Mutating a minibinder against a Streptomyces sigma factor

The starting design was an 85-residue helical minibinder that laid its third and fourth helices against a sigma-70 family RNA polymerase sigma factor from Streptomyces, possibly a single domain of that protein. All complexes here were modeled, so the structures and binding outcomes are predictions rather than measurements.

Target sequence: MTDAYERFQTIEIRTPDDVPPATPLEWQAERIRIHESRGLRGTAADAVAVLALRESVRRSLEHTGLYISDARRMGATWEQIGAALGTTEDDVRNRLRTWADGQQRMYRGDVAKGRTPLGIDDDSHREILADLTNP

Starting binder: SSPDEQLLEAGEELAELLEEGGVDLEEVVDEFVKVMKKVGLPQILTKNAANVLRKAAASGDAEKVKESIEDYAEAYAYFLKYYAR

A model of the two together, with the target as the first chain:
Amino acid sequence: MTDAYERFQTIEIRTPDDVPPATPLEWQAERIRIHESRGLRGTAADAVAVLALRESVRRSLEHTGLYISDARRMGATWEQIGAALGTTEDDVRNRLRTWADGQQRMYRGDVAKGRTPLGIDDDSHREILADLTNP
Amino acid sequence: SSPDEQLLEAGEELAELLEEGGVDLEEVVDEFVKVMKKVGLPQILTKNAANVLRKAAASGDAEKVKESIEDYAEAYAYFLKYYAR
């Protein structure tokens, strides 16, 4: 057990942002289990912590357009990706489109501010949108 | 060392080489791109960073290459540490 682990076990968690960066997923899962194990003896704070931790884990496991895009570049079909995510092909396409649009806005914003651009440029955005119509 | 540490270390080393001068900018960029691929960054991230870095290197802008390498190393090491485990 580490000092960081002990600190994580003692902090109050009310929102996903209360979970420190780099907190291992297994620590979060364990804490969810501990709060839930209190059952009827638990408090409202236990219930809130469970919700916040579950949302923190969901964000860490959120299958973003980044990983969808990468899978497409590696030759995965929309059907394979939908099956892997437990969702429809249409939902996969929608998530990729939404992510790509946001990445293009990020890139354009960084360029406008003279920053090293994160996100994706217009050419990559166009390539991703074109791929949405492929099988 | 971990993928995020490898990327940060490479970024620092290459930035120091650029600051010392007398180095081929395109070779420095190629080395950084190799490290990004080696540490397992998703392809689209490597592609976009490589495009920015190669344009800066082609223009001969050593300061821009250095700044961009430092920025990408920091941002992508953060991604590797928190999202890619």

Binder helix 3 reached from the target's Leu66, Asp70 and Arg73 across to its Ser124 and Glu127. Helices 3 and 4 both met the target loop spanning Thr116 to Asp121, and the far end of helix 4 rested on target Pro21 and Ala22. Every mutation below was made in the binder, starting from the best design at that point, called the baseline.

1. The first mutant changed Leu45 to Ile, Asp71 to Leu and Tyr76 to Ala. Leu45 had rested on target Leu66, Asp71 had hydrogen-bonded to target Thr116, and Tyr76 had grazed target Leu118. The predicted loss was large, and the binder could not be placed reliably. Leucine cannot make the aspartate's hydrogen bond, which may have contributed, but the mutations were not separated.

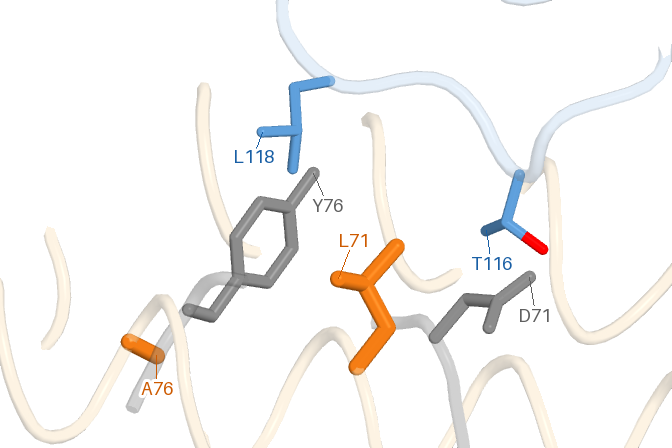
Asp71 to Leu and Tyr76 to Ala by target Thr116 and Leu118, with old side chains gray, new ones orange and target residues blue. Only one of the repeated predictions is pictured each time, with dashes for its possible hydrogen bonds; the text follows the consensus of the predictions, so the two can differ.

2. Pro42 to Val altered a loop residue lying against target Leu66, while Ala75 to Lys altered a helix 4 residue against target Leu118. A loss was predicted. Both contacts survived and binder Ile44 picked up target Ser124, so the contacts offered little explanation. Losing proline's rigidity or putting a charge beside leucine could have been the cost.

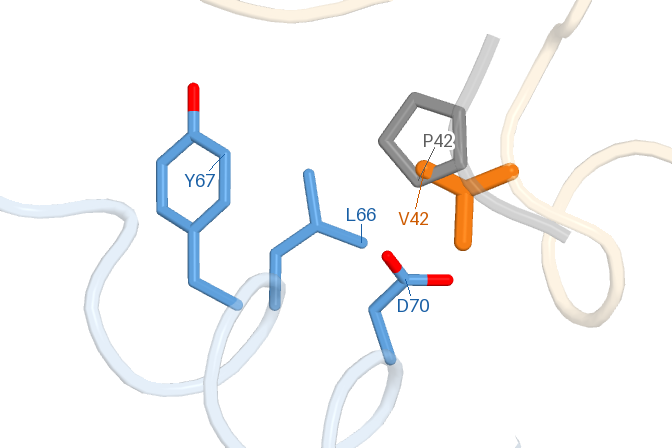
Pro42 to Val beside target Leu66, Tyr67 and Asp70.

3. Ser68 to Lys came with Tyr72 to Arg. Ser68 had only brushed target Thr116, whereas Tyr72 had covered target Thr116 and Leu118 and hydrogen-bonded to the backbone of target Pro117. This produced a large predicted loss, with no dependable binding arrangement. A flexible, charged arginine was plausibly a poor substitute for the ring, though the lysine may share the blame.

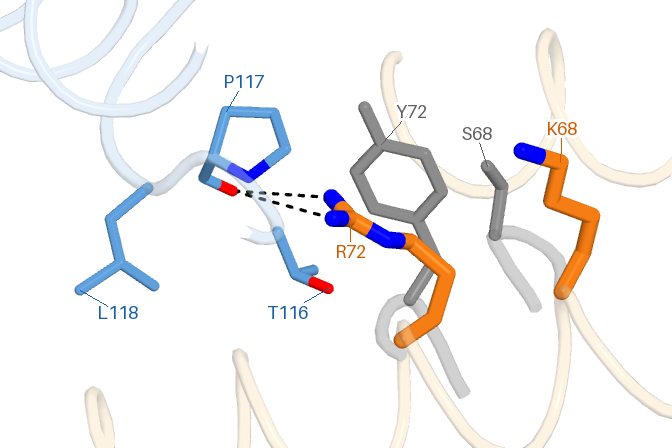
Tyr72 to Arg and Ser68 to Lys with target Thr116, Pro117 and Leu118.

4. Lys64 to Ala and Tyr76 to Leu replaced helix 4 residues that had skimmed target Gly114 and Leu118, respectively. The result was a predicted loss, and the mutant's position on the target was uncertain. Such marginal contacts did not explain the drop.

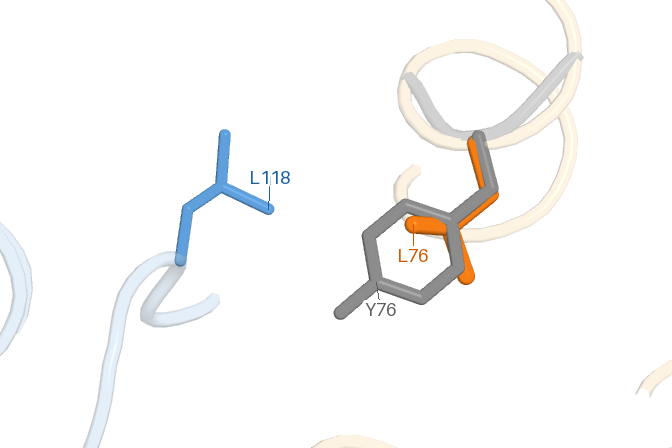
Tyr76 to Leu near target Leu118, with the mutant overlaid on the earlier design's pose.

5. Tyr72 to Ser shortened the side chain lying across target Thr116 to Leu118, and Tyr82 to Met replaced the one on target Pro21 and Ala22. Predicted binding suffered a large loss, and no trustworthy complex emerged. Removing aromatic surface at two separate patches probably left helix 4 poorly anchored.

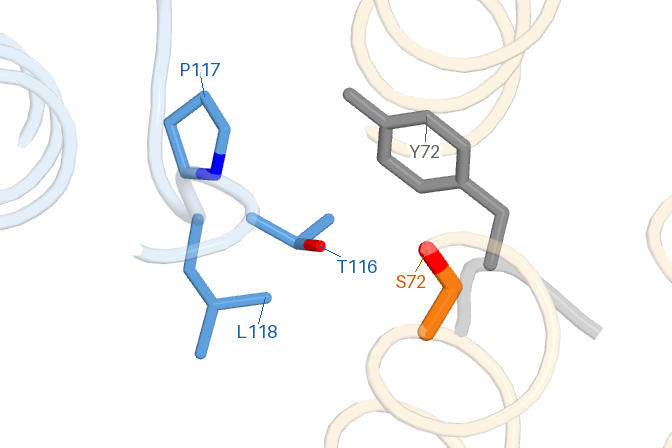
Tyr72 to Ser with target Thr116, Pro117 and Leu118.

6. Leu45 to Trp, on helix 3 against target Leu66, was paired with Glu67 to Gln, at the fringe of target Thr116. A predicted gain made this the baseline. Trp45 kept the leucine contact and hydrogen-bonded to target Gln103, while binder Tyr78 and Tyr82 reached target Ala22 and Pro24. Gln67 stayed peripheral. Tryptophan offers both a broad nonpolar face and an NH donor, a plausible fit here, although it was not tested alone.

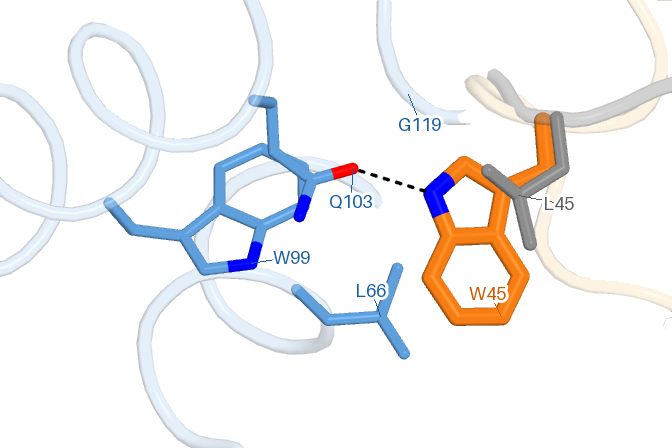
Leu45 to Trp among target Leu66, Trp99, Gln103 and Gly119.

7. Next came Lys47 to Met and Asp71 to Gly. Lys47 had formed a salt bridge with target Glu127 while sitting near the similarly charged target Arg73, and Asp71 had bonded to target Thr116. The pair gave a predicted loss. Met47 leaned on target Arg73 without the salt bridge, and Gly71 hardly reached the threonine. Any relief from repulsion was apparently outweighed by the missing polar contacts or by glycine loosening the helix.

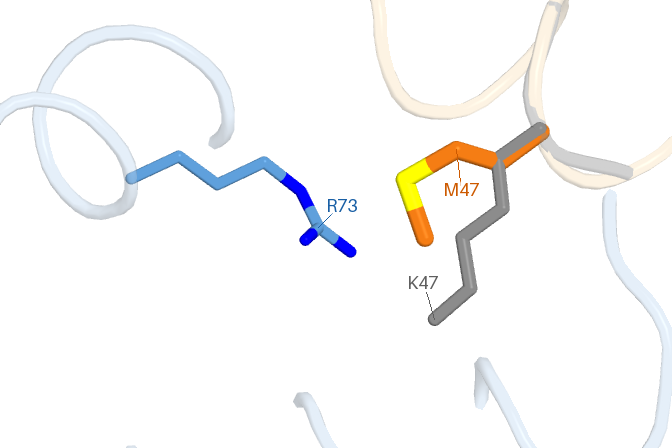
Lys47 to Met by target Arg73, with the old binder overlaid on the new pose.

8. This mutant combined Lys38 to Arg, Gln43 to His and Ser68 to His. Lys38, on helix 2, had no lasting target contact, and Ser68 only brushed target Thr116. Gln43 had touched target Asp70, Arg73 and Met74, with a backbone hydrogen bond to the aspartate. The prediction was a gain, and all three were carried forward. His68 hydrogen-bonded to target Thr116, His43 retained just target Arg73, and Arg38 stayed clear. Binder Trp45 settled against target Gln103 and binder Lys47 no longer crowded target Arg73, though the recent Tyr78 and Tyr82 contacts lapsed. Reduced repulsion may have helped.

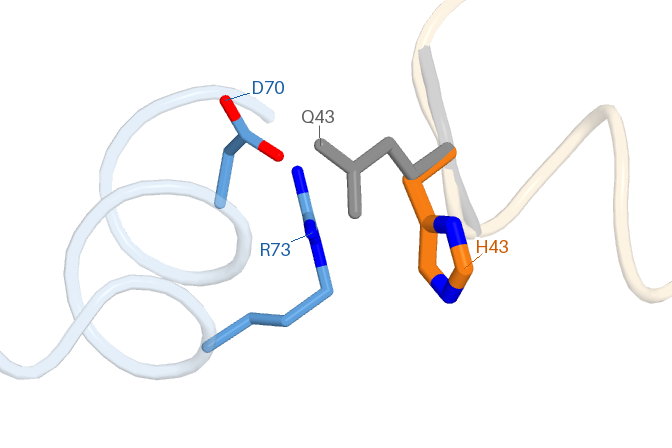
Gln43 to His by target Asp70 and Arg73, with the old binder overlaid on the new pose.

9. Asp71 to Tyr and Lys81 to Trp put large rings at helix 4 positions that had contacted target Thr116 and Pro21, respectively. They brought a predicted loss. Tyr71 lay against target Thr116 and Leu118 without the hydrogen bond, Trp81 met target Ala22, and binder Tyr78 met target Pro21. Extra packing seemingly could not replace the aspartate's bond, although Trp81 could also have hurt.

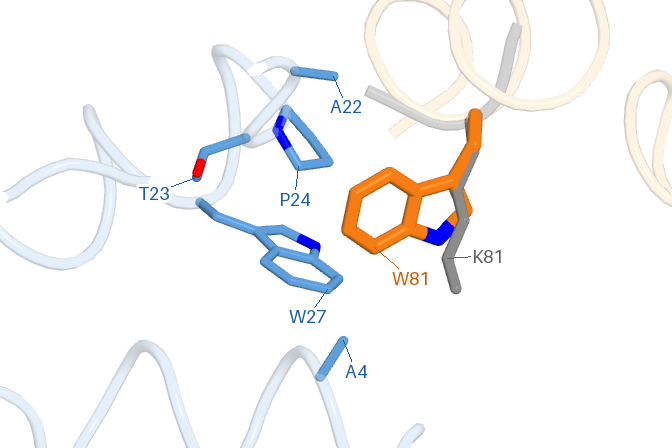
Lys81 to Trp near target Ala22, Pro24 and Trp27, with the old binder overlaid on the new pose.

10. Val35 to Ala, away from the interface on helix 2, accompanied His43 to Arg and His68 to Val. The histidines had touched target Arg73 and Thr116, respectively. A predicted loss followed. Arg43 restored contacts with target Asp70 and Met74, but Val68 made no hydrogen bond and binder Lys47 was again near target Arg73. Crowding positive charges there was one possible cause, and poorer packing within the binder another.

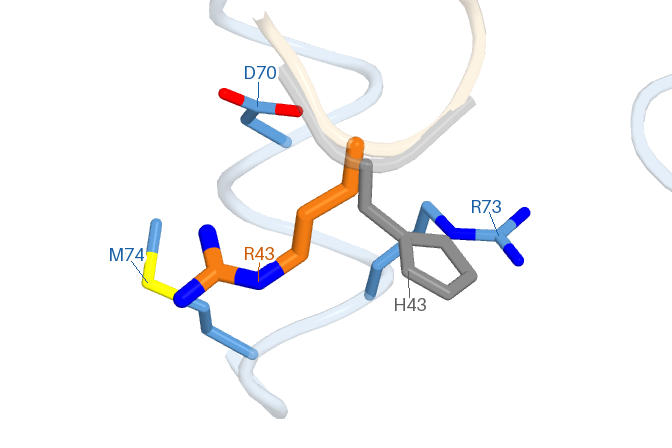
His43 to Arg with target Asp70, Arg73 and Met74.

11. Asn51 to Arg, Tyr76 to Leu and Leu80 to Val were made together. Asn51 and Leu80 had grazed target Asp121 and Ala22, and Tyr76 by now rested on target Leu118. Predicted binding was about unchanged, so the baseline stayed. Arg51 formed a salt bridge with target Asp121 and a hydrogen bond to target Ser124, and binder Val52 reached target Tyr107, while Leu76 and Val80 fell out of contact. These effects may have canceled.

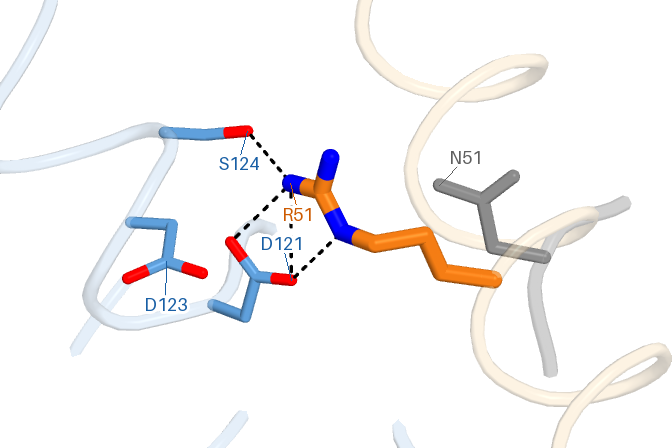
Asn51 to Arg beside target Asp121, Asp123 and Ser124.

12. Leu17 to Glu on helix 1 and Leu41 to Val in the loop before helix 3 changed residues without persistent target contacts. The mutant showed a predicted gain and became the baseline. Neither new residue engaged the target, but binder Tyr82 met target Pro21, and binder Arg85 touched target Leu25 and bonded to the backbone of target Thr23. An indirect shift in seating was possible, but the cause remained unclear.

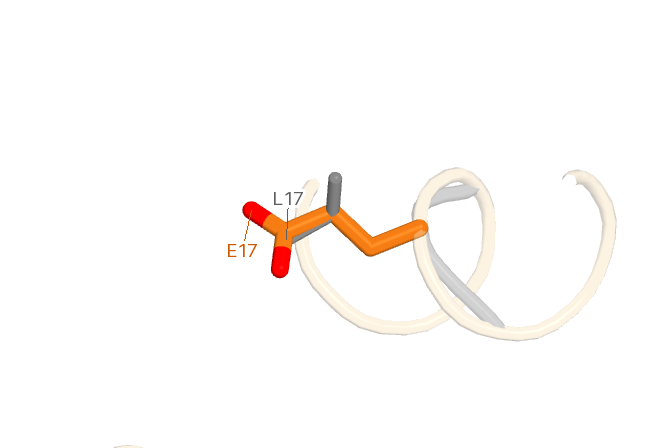
Leu17 to Glu, with the old binder overlaid on the new pose and no target residue near enough to draw.

13. Asn48 to Lys was combined with Arg85 to Glu. Asn48 had touched target Ile120 and hydrogen-bonded to the target's Asp121 backbone and Ser124, while the terminal Arg85 had lain along target Thr23 to Leu25. The prediction hardly moved, and neither was kept. Lys48 bonded to the backbone of target Pro117 and Gly119 and lay against target Tyr107, Ile120 and Asp121, whereas Glu85 disengaged. Perhaps the lysine compensated, or the terminal contacts mattered little.

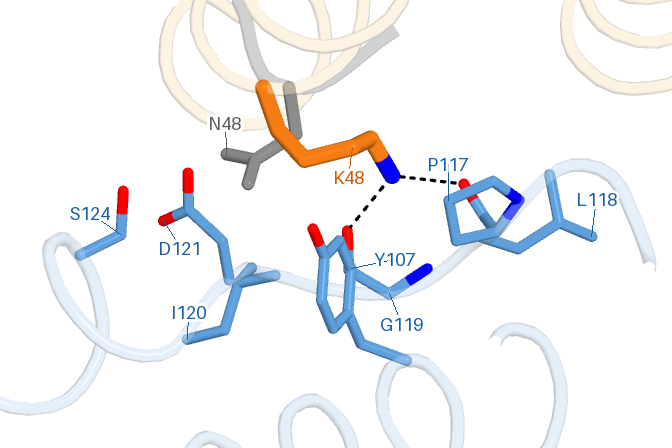
Asn48 to Lys with target Tyr107, Pro117 through Asp121, and Ser124.

14. Lys64 to Ala and His68 to Ala trimmed helix 4, where Lys64 was now clear of the target and His68 bonded to target Thr116. The predicted outcome was roughly neutral, leaving the baseline in place. Ala68 scarcely reached the threonine, and binder Arg85 lost its bond to target Thr23, suggesting that neither hydrogen bond was essential.

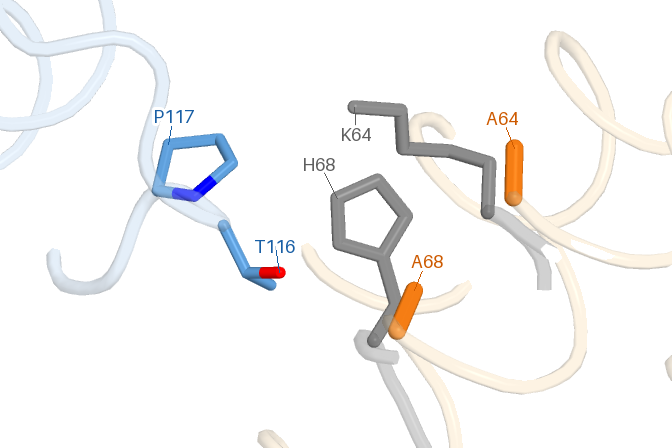
His68 to Ala and Lys64 to Ala near target Thr116 and Pro117.

15. Trp45 to Phe, Tyr72 to Phe and Tyr83 to Ala changed three aromatics. Trp45 had bonded to target Gln103, Tyr72 had bonded to the target Pro117 backbone, and Tyr83 had skimmed target Tyr67. Together they caused a predicted loss. Both phenylalanines kept their packing, with Phe45 adding target Trp99, but neither hydrogen bond remained. Ala83 grazed target Ser60, and binder Arg85 left target Thr23 and Leu25. The rings' polar groups probably mattered, though their separate roles were unresolved.

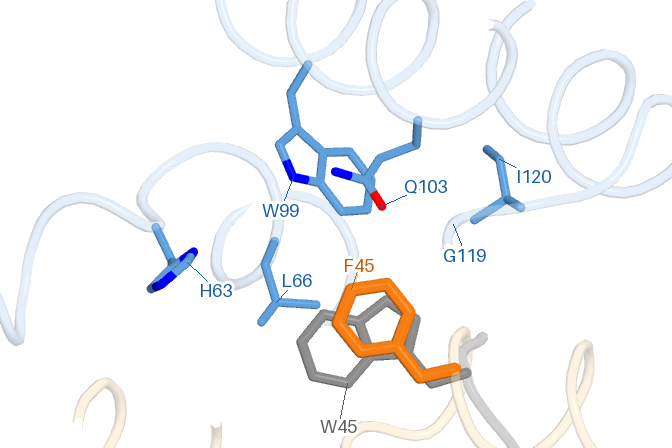
Trp45 to Phe among target His63, Leu66, Trp99 and Gln103.

16. Lys47 to Ser and Phe79 to Asn replaced the salt-bridge partner of target Glu127 and the ring resting on target His63 and Leu66. The outcome was a predicted loss. Neither smaller residue held on to the target, and binder Arg85 again left target Thr23 and Leu25. Serine likely lacked the reach and charge for its site, and asparagine the nonpolar surface.

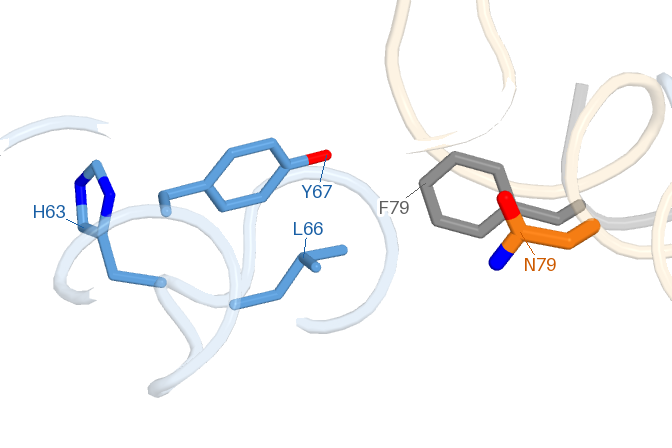
Phe79 to Asn beside target His63, Leu66 and Tyr67.

The best design was mutant 12, a large predicted gain over the start with a confidently modeled interface. It carried Leu17 to Glu, Lys38 to Arg, Leu41 to Val, Gln43 to His, Leu45 to Trp, Glu67 to Gln and Ser68 to His.

Final binder: SSPDEQLLEAGEELAEELEEGGVDLEEVVDEFVKVMKRVGVPHIWTKNAANVLRKAAASGDAEKVKQHIEDYAEAYAYFLKYYAR

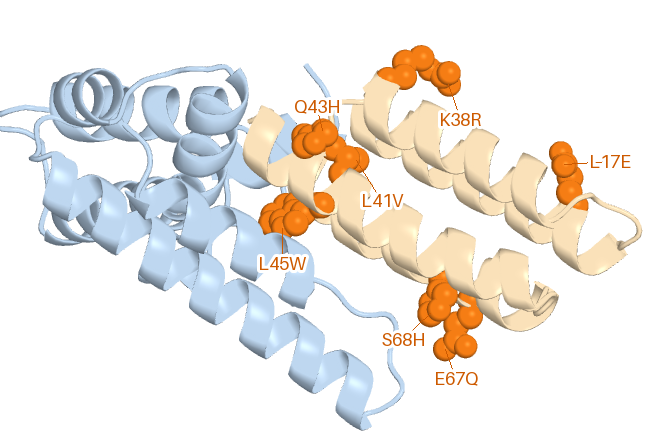
The whole final complex, with the target pale blue, the binder pale orange and side chains that differ from the start as orange spheres.

Because mutations always came in groups, the lessons for single positions are inferences. The predictions favored aromatics that both pack and donate a hydrogen bond: binder Trp45 at target Leu66 and Gln103, and binder Tyr72 across target Thr116 to Leu118. They also favored a nonpolar ring at binder position 79 for target His63 and Leu66, aspartate at 71 for target Thr116, and a long positive side chain at 47 for target Glu127. Binder positions 48, 51, 68 and 85 appeared more tolerant, and changes outside the interface were worth trying.

Mutants that stripped those rings or polar groups fared worse in the predictions, even when they added packing. So did those placing a positive charge at binder position 43, beside target Arg73, or at 72 or 75, against target Leu118. Overall, the predictions favored covering the target's leucines with nonpolar surface while keeping the neighboring hydrogen bonds and salt bridge intact.